The target is an IMS import disulfide relay-system CHCH-CHCH-like Cx9C domain-containing protein from Chlorellaceae.

Target sequence, possibly one domain of the protein: MWPFKGEKPLTEEQQARLRRKCGLMVVTLRNCLAANKTRPGTCNNLDTQVVHCYAEVLDPALAAAHEDCFTKAVNSRRDPPYTACQGQAQAMRSALAKRKLYPFADR

Starting nanobody, numbered sequentially along the chain: EVQLVESGGGLVQAGGSLRLFCAASGFTVRKYPIAWLRQAPGKRREWVALIFTRGFKYYADSVKDRFTISRDNAKNTVSLQMNSLKPEDTAIYFCARNGDDGGILWGQGTQVTVSS

This is the structural model for those sequences.
């Protein structure tokens, strides 16, 4: 009953769920980055949404914490707030980085 | 069988409006991100708009403030409202979802032609 060593490998079911739920978002993020090389902040909100999509599959508690914050930010009528919820977003990014799934630009 | 069917295309004068529809069957649009892409003659297919499962919407800069993507969960459709149309918006428009194998599923497309 030993846990997986170091970073946990993704199960085939997790990989399939990530591709089904998040794959188009990753492609869209890559296209955004390619189109906006001279505007580095333009794709930040999209990056956070893709991070959240992965976290929903891999780290649901972290995704839920971001969802709560994000819903409040959207309801305050600010534009989708890629500058809000940074603590929750960073927690998700850190968890994905431990799995070697983030940053998405290198994938 | 998973299918996406685009409709609502046509010929319109510059400055006009059209609303495109993407009807999904074999899956629930609420559970997947859905995109609109377009392909103009002699060009590569380009991204236009995306709606996430949590409702976040993202637009290419060229259509921002003119196009609106929306989802109707009851009708299992996604739509693209296109306002202030320009000749450069002329293209075949596709809606798309991720396939089970990781590729992209899209329909046959619907032609939008904007005359000057």
């Amino acid at each position: 009953m030993w846990p997986f060593k170091g970073e946990k490998p993704l199960t085939e079911e997790q990989q399939a769920r990530l591709r089904r739920k998040c794959g188009l978002m990753v492609v869209t993020l890559r296209n955004c980055l390619a189109a906006n090389k001279t505007r580095p902040g333009t794709c930040n909100n999209l990056d956070t949404q893709v991070v959240h999509c992965y976290a929903e599959v891999l780290d649901p508690a972290l995704a839920a914490a971001h969802e709560d914050c994000f819903t409040k930010a959207v309801n305050s009528r600010r534009d989708p707030p890629y500058t809000a919820c940074q603590g929750q977003a960073q927690a998700m990014r850190s968890a994905l980085a431990k799995r070697k799934l983030y940053p998405f630009a290198d994938r | 069988e998973v299918q996406l069917v685009e409709s609502g295309g046509g010929l319109v004068q510059a400055g006009g409006s059209l609303r495109l529809f993407c009807a999904a069957s074999g899956f629930t649009v609420r559970k997947y991100p859905i995109a609109w892409l377009r392909q103009a003659p002699g060009k590569r297919r380009e991204w236009v708009a995306l709606i996430f499962t949590r409702g976040f919407k993202y637009y290419a800069d060229s259509v921002k403030d003119r196009f609106t993507i929306s989802r109707d969960n009851a009708k299992n459709t996604v739509s693209l409202q296109m306002n202030s149309l320009k000749p450069e918006d002329t293209a075949i428009y596709f809606c798309a979802r991720n396939g089970d194998d990781g590729g992209i599923l899209w329909g046959q497309g619907t032609q939008v032609t904007v005359s000057s």

All structures and changes in binding described here were predicted by computation, and none was confirmed by measurement.

## Round 1: R54Q and G102Y

My reading of the prediction was that R54Q and G102Y together weakened binding. In the parent sequence, Arg54 of CDR2 hydrogen-bonded to the target's Gln49 and His52 and formed a salt bridge with Glu67, while Gly102 of CDR3 only grazed the target's Arg19. The variant could not be placed reliably. Glutamine gives up the charge and tyrosine adds considerable bulk, so either could have been responsible, and neither was kept.

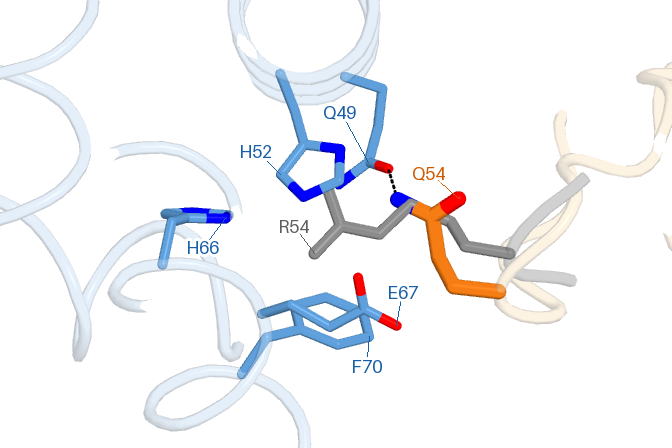
R54Q near the target's Gln49, His52, His66, Glu67 and Phe70, with the old side chain in gray, the new one in orange and target residues in blue. Dashes in these pictures mark polar contacts in a single prediction; the discussion ignores those that don't recur across predictions.

## Round 2: N98D

The binder with N98D was a stronger predicted hit than the parent sequence. Asn98, in CDR3, lay against the target's Arg20, Gly23 and Leu24 and hydrogen-bonded to the backbone of the latter two. Aspartate kept that seat and the bond to Leu24. Elsewhere, the binder's Phe56 reached the target's Tyr82, while its Tyr32 and Pro33 lost contact with the target's Arg20 and Lys21, respectively. A negative charge plausibly suits this basic stretch of helix, although no salt bridge appeared. N98D was carried forward.

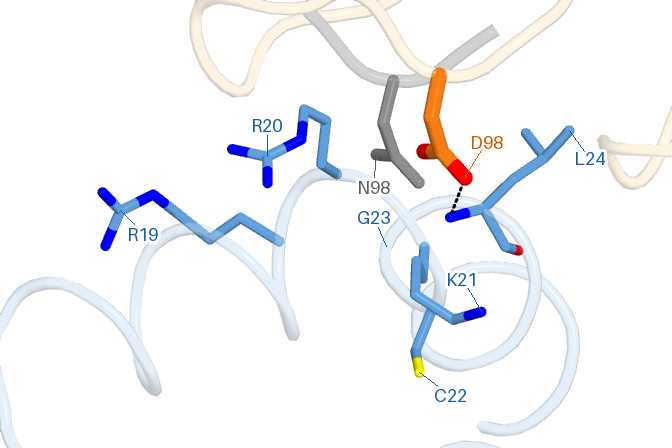
N98D beside the target segment from Arg19 to Leu24.

## Round 3: F56L

The F56L variant seemed, in the model, to bind about as strongly as the parent sequence. Phe56 of CDR2 rested on the target's Asn45, Leu46, Gln49 and Tyr82, and leucine retained all but Asn45. The binder's Trp47 also lost touch with the target's Leu24 and Val27. An aliphatic side chain could apparently stand in for the ring, but with no advantage here, Phe56 stayed.

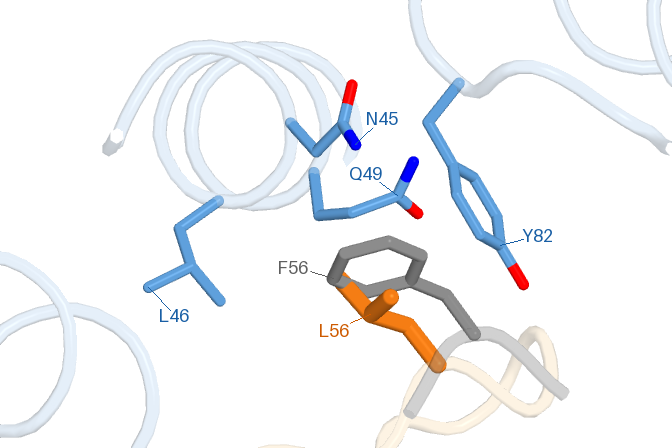
F56L with the target's Asn45, Leu46, Gln49 and Tyr82.

## Round 4: P33F and A35L

P33F and A35L together were predicted to weaken binding sharply. Both positions are in CDR1, where Pro33 sat against the target's Met25 and Ala35 just brushed Leu24. No dependable complex emerged. Those target residues are hydrophobic, so I suspect size was the trouble, though the pair could not tell me which enlargement mattered. Both were dropped.

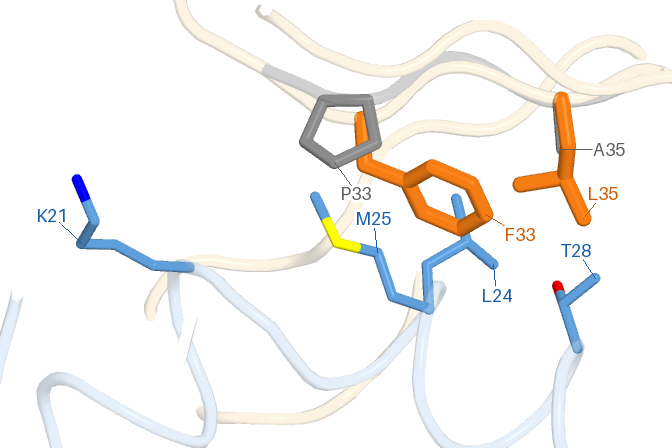
P33F and A35L laid onto the earlier design's pose, with the target's Lys21, Leu24, Met25 and Thr28.

## Round 5: R54L

The binder with R54L came out as a weaker predicted hit than the parent sequence. Here Arg54 hydrogen-bonded to the target's Gln49 and His66, leaned on His52 and Phe70, and paired with Glu67. With leucine, the binding position became uncertain. Leucine can mimic the greasy stem of arginine but has nothing to replace its charged tip, which probably explains the loss. Arg54 remained.

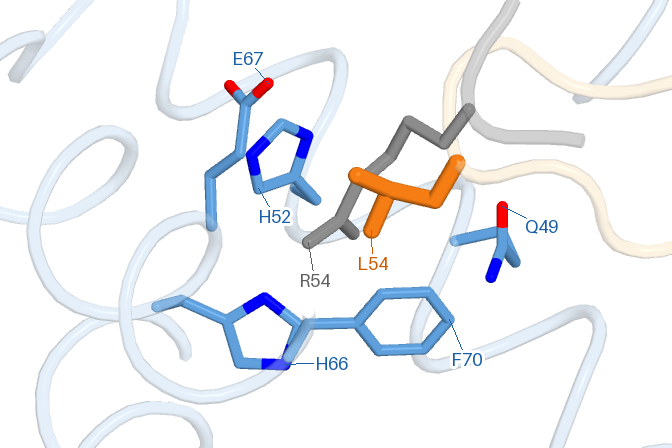
R54L among the target's Gln49, His52, His66, Glu67 and Phe70.

## Round 6: L50W

The L50W variant appeared in the calculation to bind far less strongly than the parent sequence. Leu50 of CDR2 touched the target's Thr28, on the same helix as Leu24 and Met25. The tryptophan variant found no convincing placement and was set aside. Most likely a rigid indole did not fit where the nanobody lay so close to the helix.

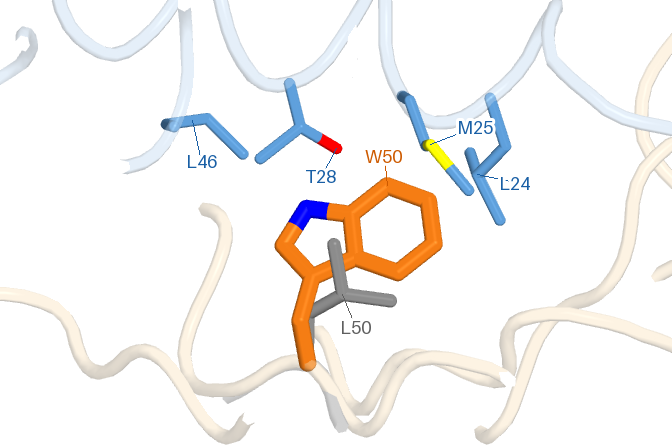
L50W facing the target's Leu24, Met25, Thr28 and Leu46.

## Round 7: D98L

I took from the prediction that D98L weakened binding greatly. Asp98 had nestled against the target's Arg20, Gly23 and Leu24, hydrogen-bonding to the Leu24 backbone, and with leucine the model no longer settled on a complex. Asparagine and aspartate could both engage that backbone, whereas a leucine side chain cannot. I inferred that the site needs a polar group, and Asp98 stayed.

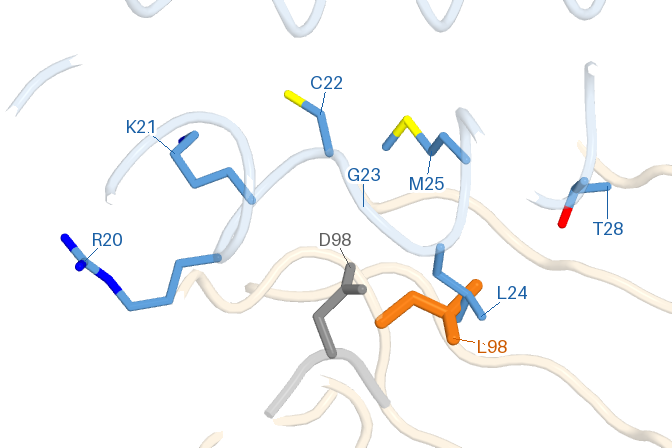
D98L laid onto the earlier design's pose, beside target residues Arg20 to Met25 and Thr28.

## Round 8: L50V and I104L

With L50V and I104L, the binder was predicted to be a stronger hit than the parent sequence. Val50 still met the target's Thr28, and Leu104 in CDR3 met Leu24, as isoleucine had. The new contacts lay elsewhere: the binder's Lys31 made a backbone hydrogen bond with the target's Lys21, its Pro33 reached Leu24, and its Phe52 reached Thr28. These modest changes in shape may have let the helix settle more snugly. Neither could be credited alone, and both entered the parent sequence.

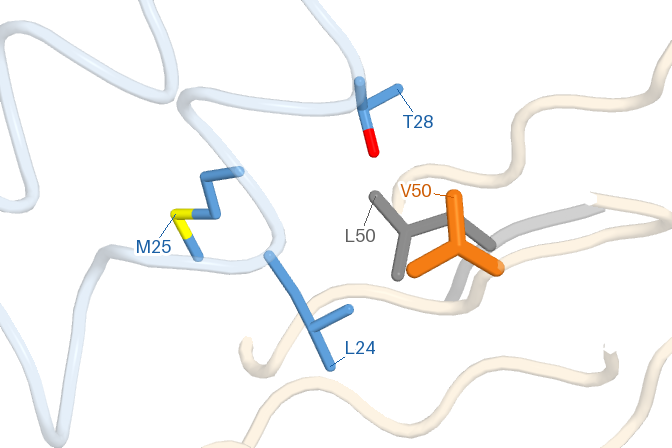
L50V with the target's Leu24, Met25 and Thr28.

## Round 9: Y58F

The Y58F variant seemed to bind less strongly than the parent sequence in the model. Tyr58 of CDR2 spanned the target's Thr28, Cys32 and Leu46, and phenylalanine lost Cys32. The binder's Phe56 also exchanged its contact with the target's Leu46 for one with Phe70. No hydrogen bond had been evident for the hydroxyl, so it may have helped by extending the ring's reach. Tyr58 was retained.

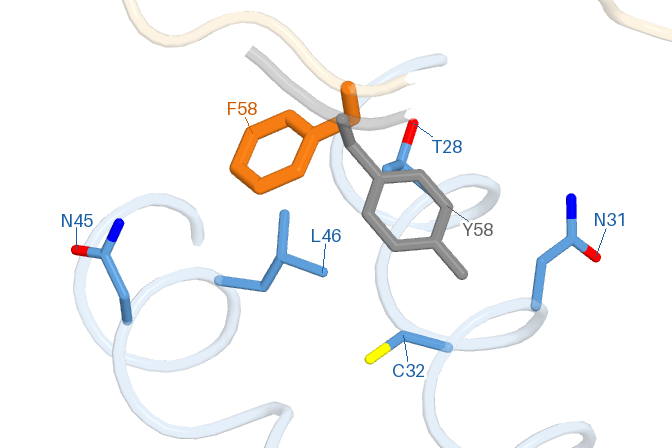
Y58F near the target's Thr28, Asn31, Cys32, Asn45 and Leu46.

## Round 10: Y58H and R97G

By the prediction, Y58H and R97G together weakened binding severely. Tyr58 had covered the target's Thr28, Cys32 and Leu46, while Arg97 of CDR3 had only skimmed Leu24. The variant had no trustworthy binding position. Histidine offers a smaller, more polar ring, and glycine could have loosened the base of CDR3. I could not separate these effects, and neither substitution was kept.

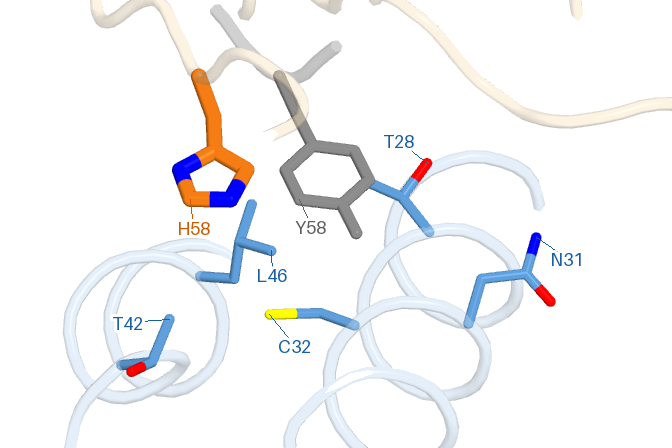
Y58H near the target's Thr28, Asn31, Cys32, Thr42 and Leu46.

## Round 11: R54L and Y58F

The binder carrying R54L and Y58F was a far weaker predicted hit than the parent sequence. It lacked the arginine that bonded to the target's Gln49, His66 and Glu67, along with the hydroxyl of the ring lying over Thr28, Cys32 and Leu46. It could not be docked with any certainty and was discarded. Each substitution had been unfavorable alone, so the two costs probably accumulated.

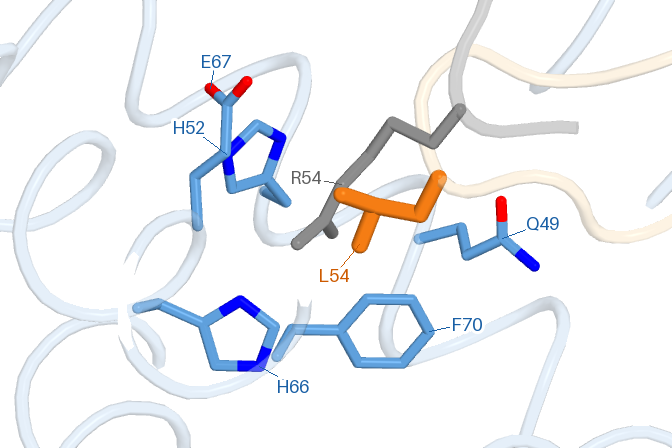
R54L with the target's Gln49, His52, His66, Glu67 and Phe70.

## Round 12: G55I

It seemed from the model that the G55I variant bound less strongly than the parent sequence. Gly55 of CDR2 made a backbone hydrogen bond with Tyr82, in a target loop. Isoleucine touched the target's Val74 instead, and the binder's neighboring Phe56 lost Tyr82 too. Glycine probably allowed a backbone shape or close approach that a branched residue could not, and the new hydrophobic contact did not compensate. Gly55 stayed.

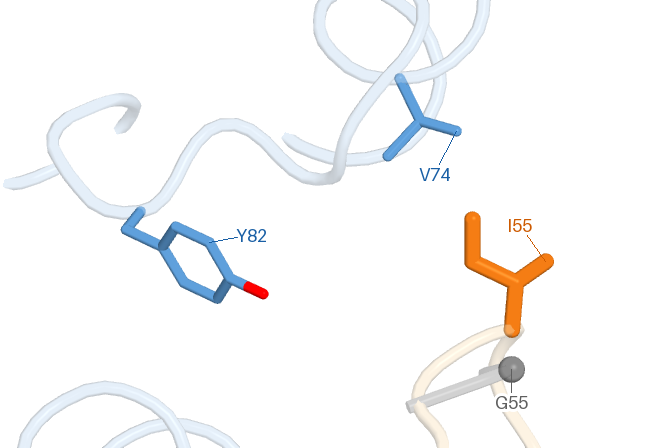
G55I with the target's Val74 and Tyr82.

## Round 13: G99D

My reading was that G99D weakened the predicted binding. Gly99 of CDR3 lay at the fringe of the target's Arg20, and aspartate came only marginally near Arg19 and Arg20, forming no salt bridge. The contacts did not explain the loss, although the loop may have needed glycine's flexibility. The substitution was not kept.

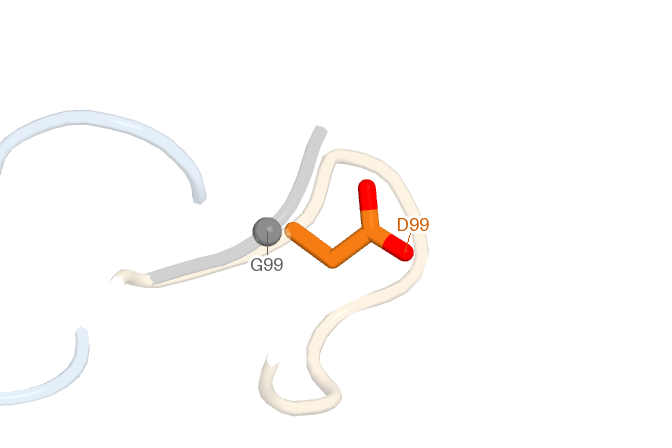
G99D, with no target residue close enough to be drawn.

## Round 14: F56L

The binder with F56L, now alongside Val50 and Leu104, was a far stronger predicted hit than the parent sequence. Phe56 had contacted the target's Leu46, Gln49 and Tyr82, with a backbone hydrogen bond to Tyr82. Leucine preserved all of this and added Asn45. The binder's Thr53 also reached the target's Met25, and its Arg54 gained a backbone hydrogen bond with Tyr82.

The same substitution had made little difference in round 3. I suspect that the intervening changes at positions 50 and 104 altered the seating enough for the smaller side chain to improve the fit of CDR2. Leu56 was carried forward.

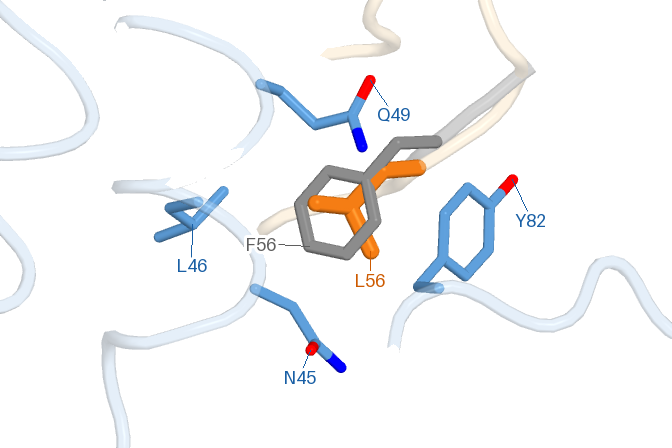
F56L among the target's Asn45, Leu46, Gln49 and Tyr82.

## Round 15: R54L

On this background, the R54L variant appeared to bind far less strongly than the parent sequence in the prediction. This time the variant held a definite position, with Leu54 against the target's Gln49, His52, Glu67 and Phe70. Gone were arginine's hydrogen bonds to His52 and His66, its salt bridge to Glu67 and the backbone bond to Tyr82. The binder's Tyr32 also lost the target's Lys21, and its Trp47 lost Leu24 and Val27. Filling the site was apparently no substitute for satisfying its polar groups, so Arg54 stayed.

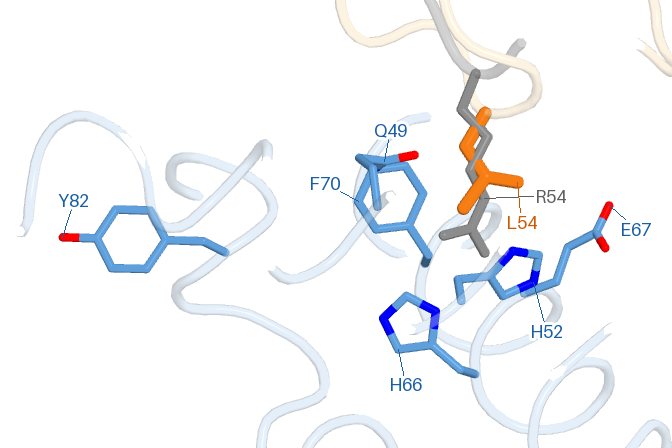
R54L with the target's Gln49, His52, His66, Glu67, Phe70 and Tyr82.

## Round 16: L56I and G99A

I read L56I and G99A together as weakening the modelled binding. Ile56 kept the target's Asn45 and Gln49 but lost Leu46 and Tyr82, and the backbone bonds from binder positions 54 to 56 to Tyr82 disappeared. Ala99, like glycine, stayed at the margin of the target's Arg19 and Arg20, although the binder's Asp100 gained a backbone hydrogen bond with Arg19 and a salt bridge with Arg20. Isoleucine's branching close to the backbone may have disturbed CDR2, but alanine could also have contributed. Both were dropped.

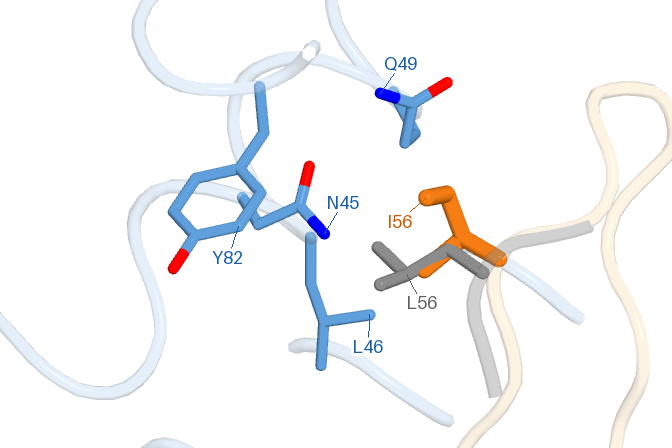
L56I with the target's Asn45, Leu46, Gln49 and Tyr82.

## Round 17: L56G

The binder with L56G was a much weaker predicted hit than the parent sequence. Glycine removed the side chain that had lain against the target's Asn45, Leu46, Gln49 and Tyr82, and no reliable complex remained. The benefit of going smaller than phenylalanine thus had a limit, presumably because the space still needed filling. Leu56 was retained.

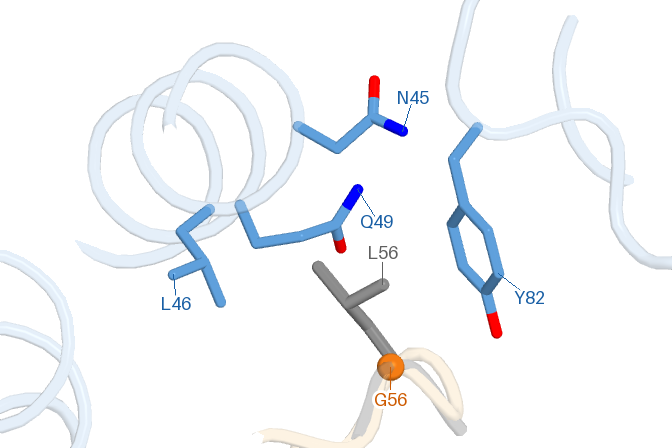
L56G laid onto the earlier design's pose, with the target's Asn45, Leu46, Gln49 and Tyr82.

## Round 18: L56N

The L56N variant seemed, by computation, to bind far less strongly than the parent sequence. Asparagine resembles leucine in shape, yet the model could not place this variant securely, and it was set aside. Although the target's Asn45 and Gln49 are polar, together with Leu46 and Tyr82 they apparently offered a surface better suited to a hydrocarbon than to an amide.

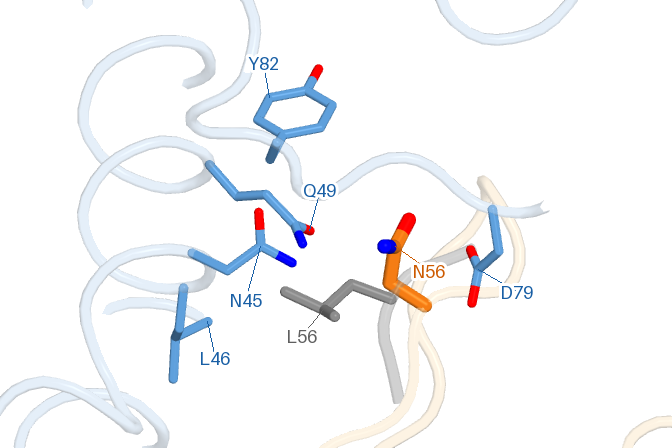
L56N near the target's Asn45, Leu46, Gln49, Asp79 and Tyr82.

## Round 19: G102R

I took the prediction to mean that G102R weakened binding drastically. Gly102 of CDR3 had made only glancing contact with the target's Arg19, yet the arginine variant had no well-defined position on the target. It may have brought like charges together, crowded the edge of the interface or distorted the loop. Gly102 stayed.

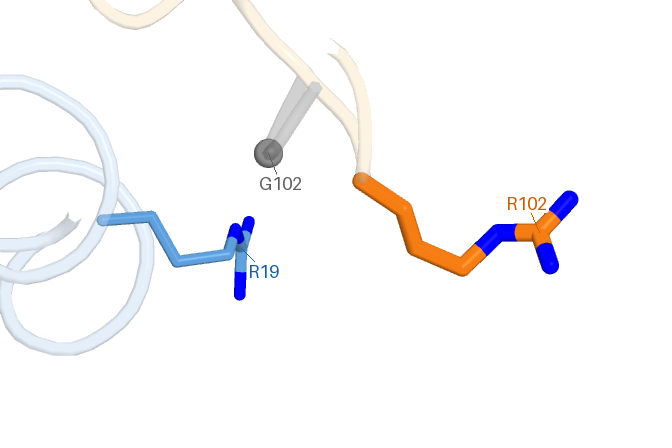
G102R laid onto the earlier design's pose, near the target's Arg19.

## The resulting design

The best design overall came from round 14 and carried L50V, F56L, N98D and I104L. Its interface was modelled with confidence, and it was predicted to bind far more strongly than the starting nanobody.

Final sequence: EVQLVESGGGLVQAGGSLRLFCAASGFTVRKYPIAWLRQAPGKRREWVAVIFTRGLKYYADSVKDRFTISRDNAKNTVSLQMNSLKPEDTAIYFCARDGDDGGLLWGQGTQVTVSS

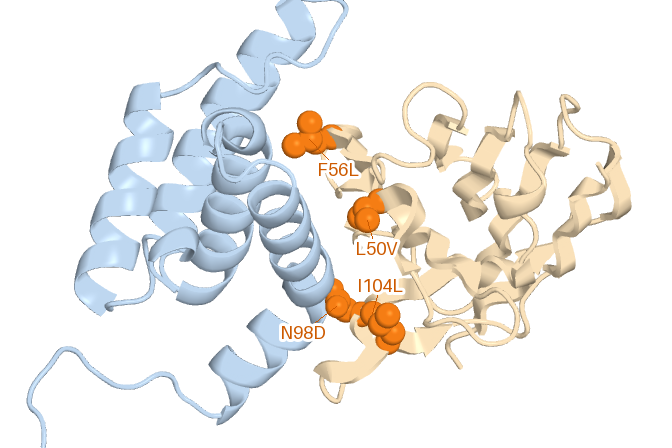
The whole final complex, with the target in pale blue, the binder in pale orange and the side chains that differ from the start as orange spheres.

## What the target wants from a binder

The predictions favor a close, largely hydrophobic fit over the target's helical face at Leu24, Met25, Val27 and Thr28. The binder supplied this with Pro33, Ala35, Trp47, Val50, Phe52, Thr53 and Leu104. Tyrosine was preferred over phenylalanine at binder position 58, where it reached the target's Thr28, Cys32 and Leu46.

They also favor polar anchors on either side of that face. Binder position 54 wants arginine, for the target's His52, His66 and Glu67. Position 98 wants a small hydrogen-bonding residue, preferably aspartate, against the target's backbone at Gly23 and Leu24. In CDR2, glycine at 55 and leucine at 56 suited the approach to the target's Tyr82, with leucine's advantage appearing only once Val50 and Leu104 were present.

The predictions argue against leucine at either anchor, tryptophan at 50, enlarging 33 and 35 together, and glycine or asparagine at 56. They also favor leaving the binder's glycines at 55, 99 and 102 alone, since every variant that replaced one fared worse, even where the glycine scarcely met the target.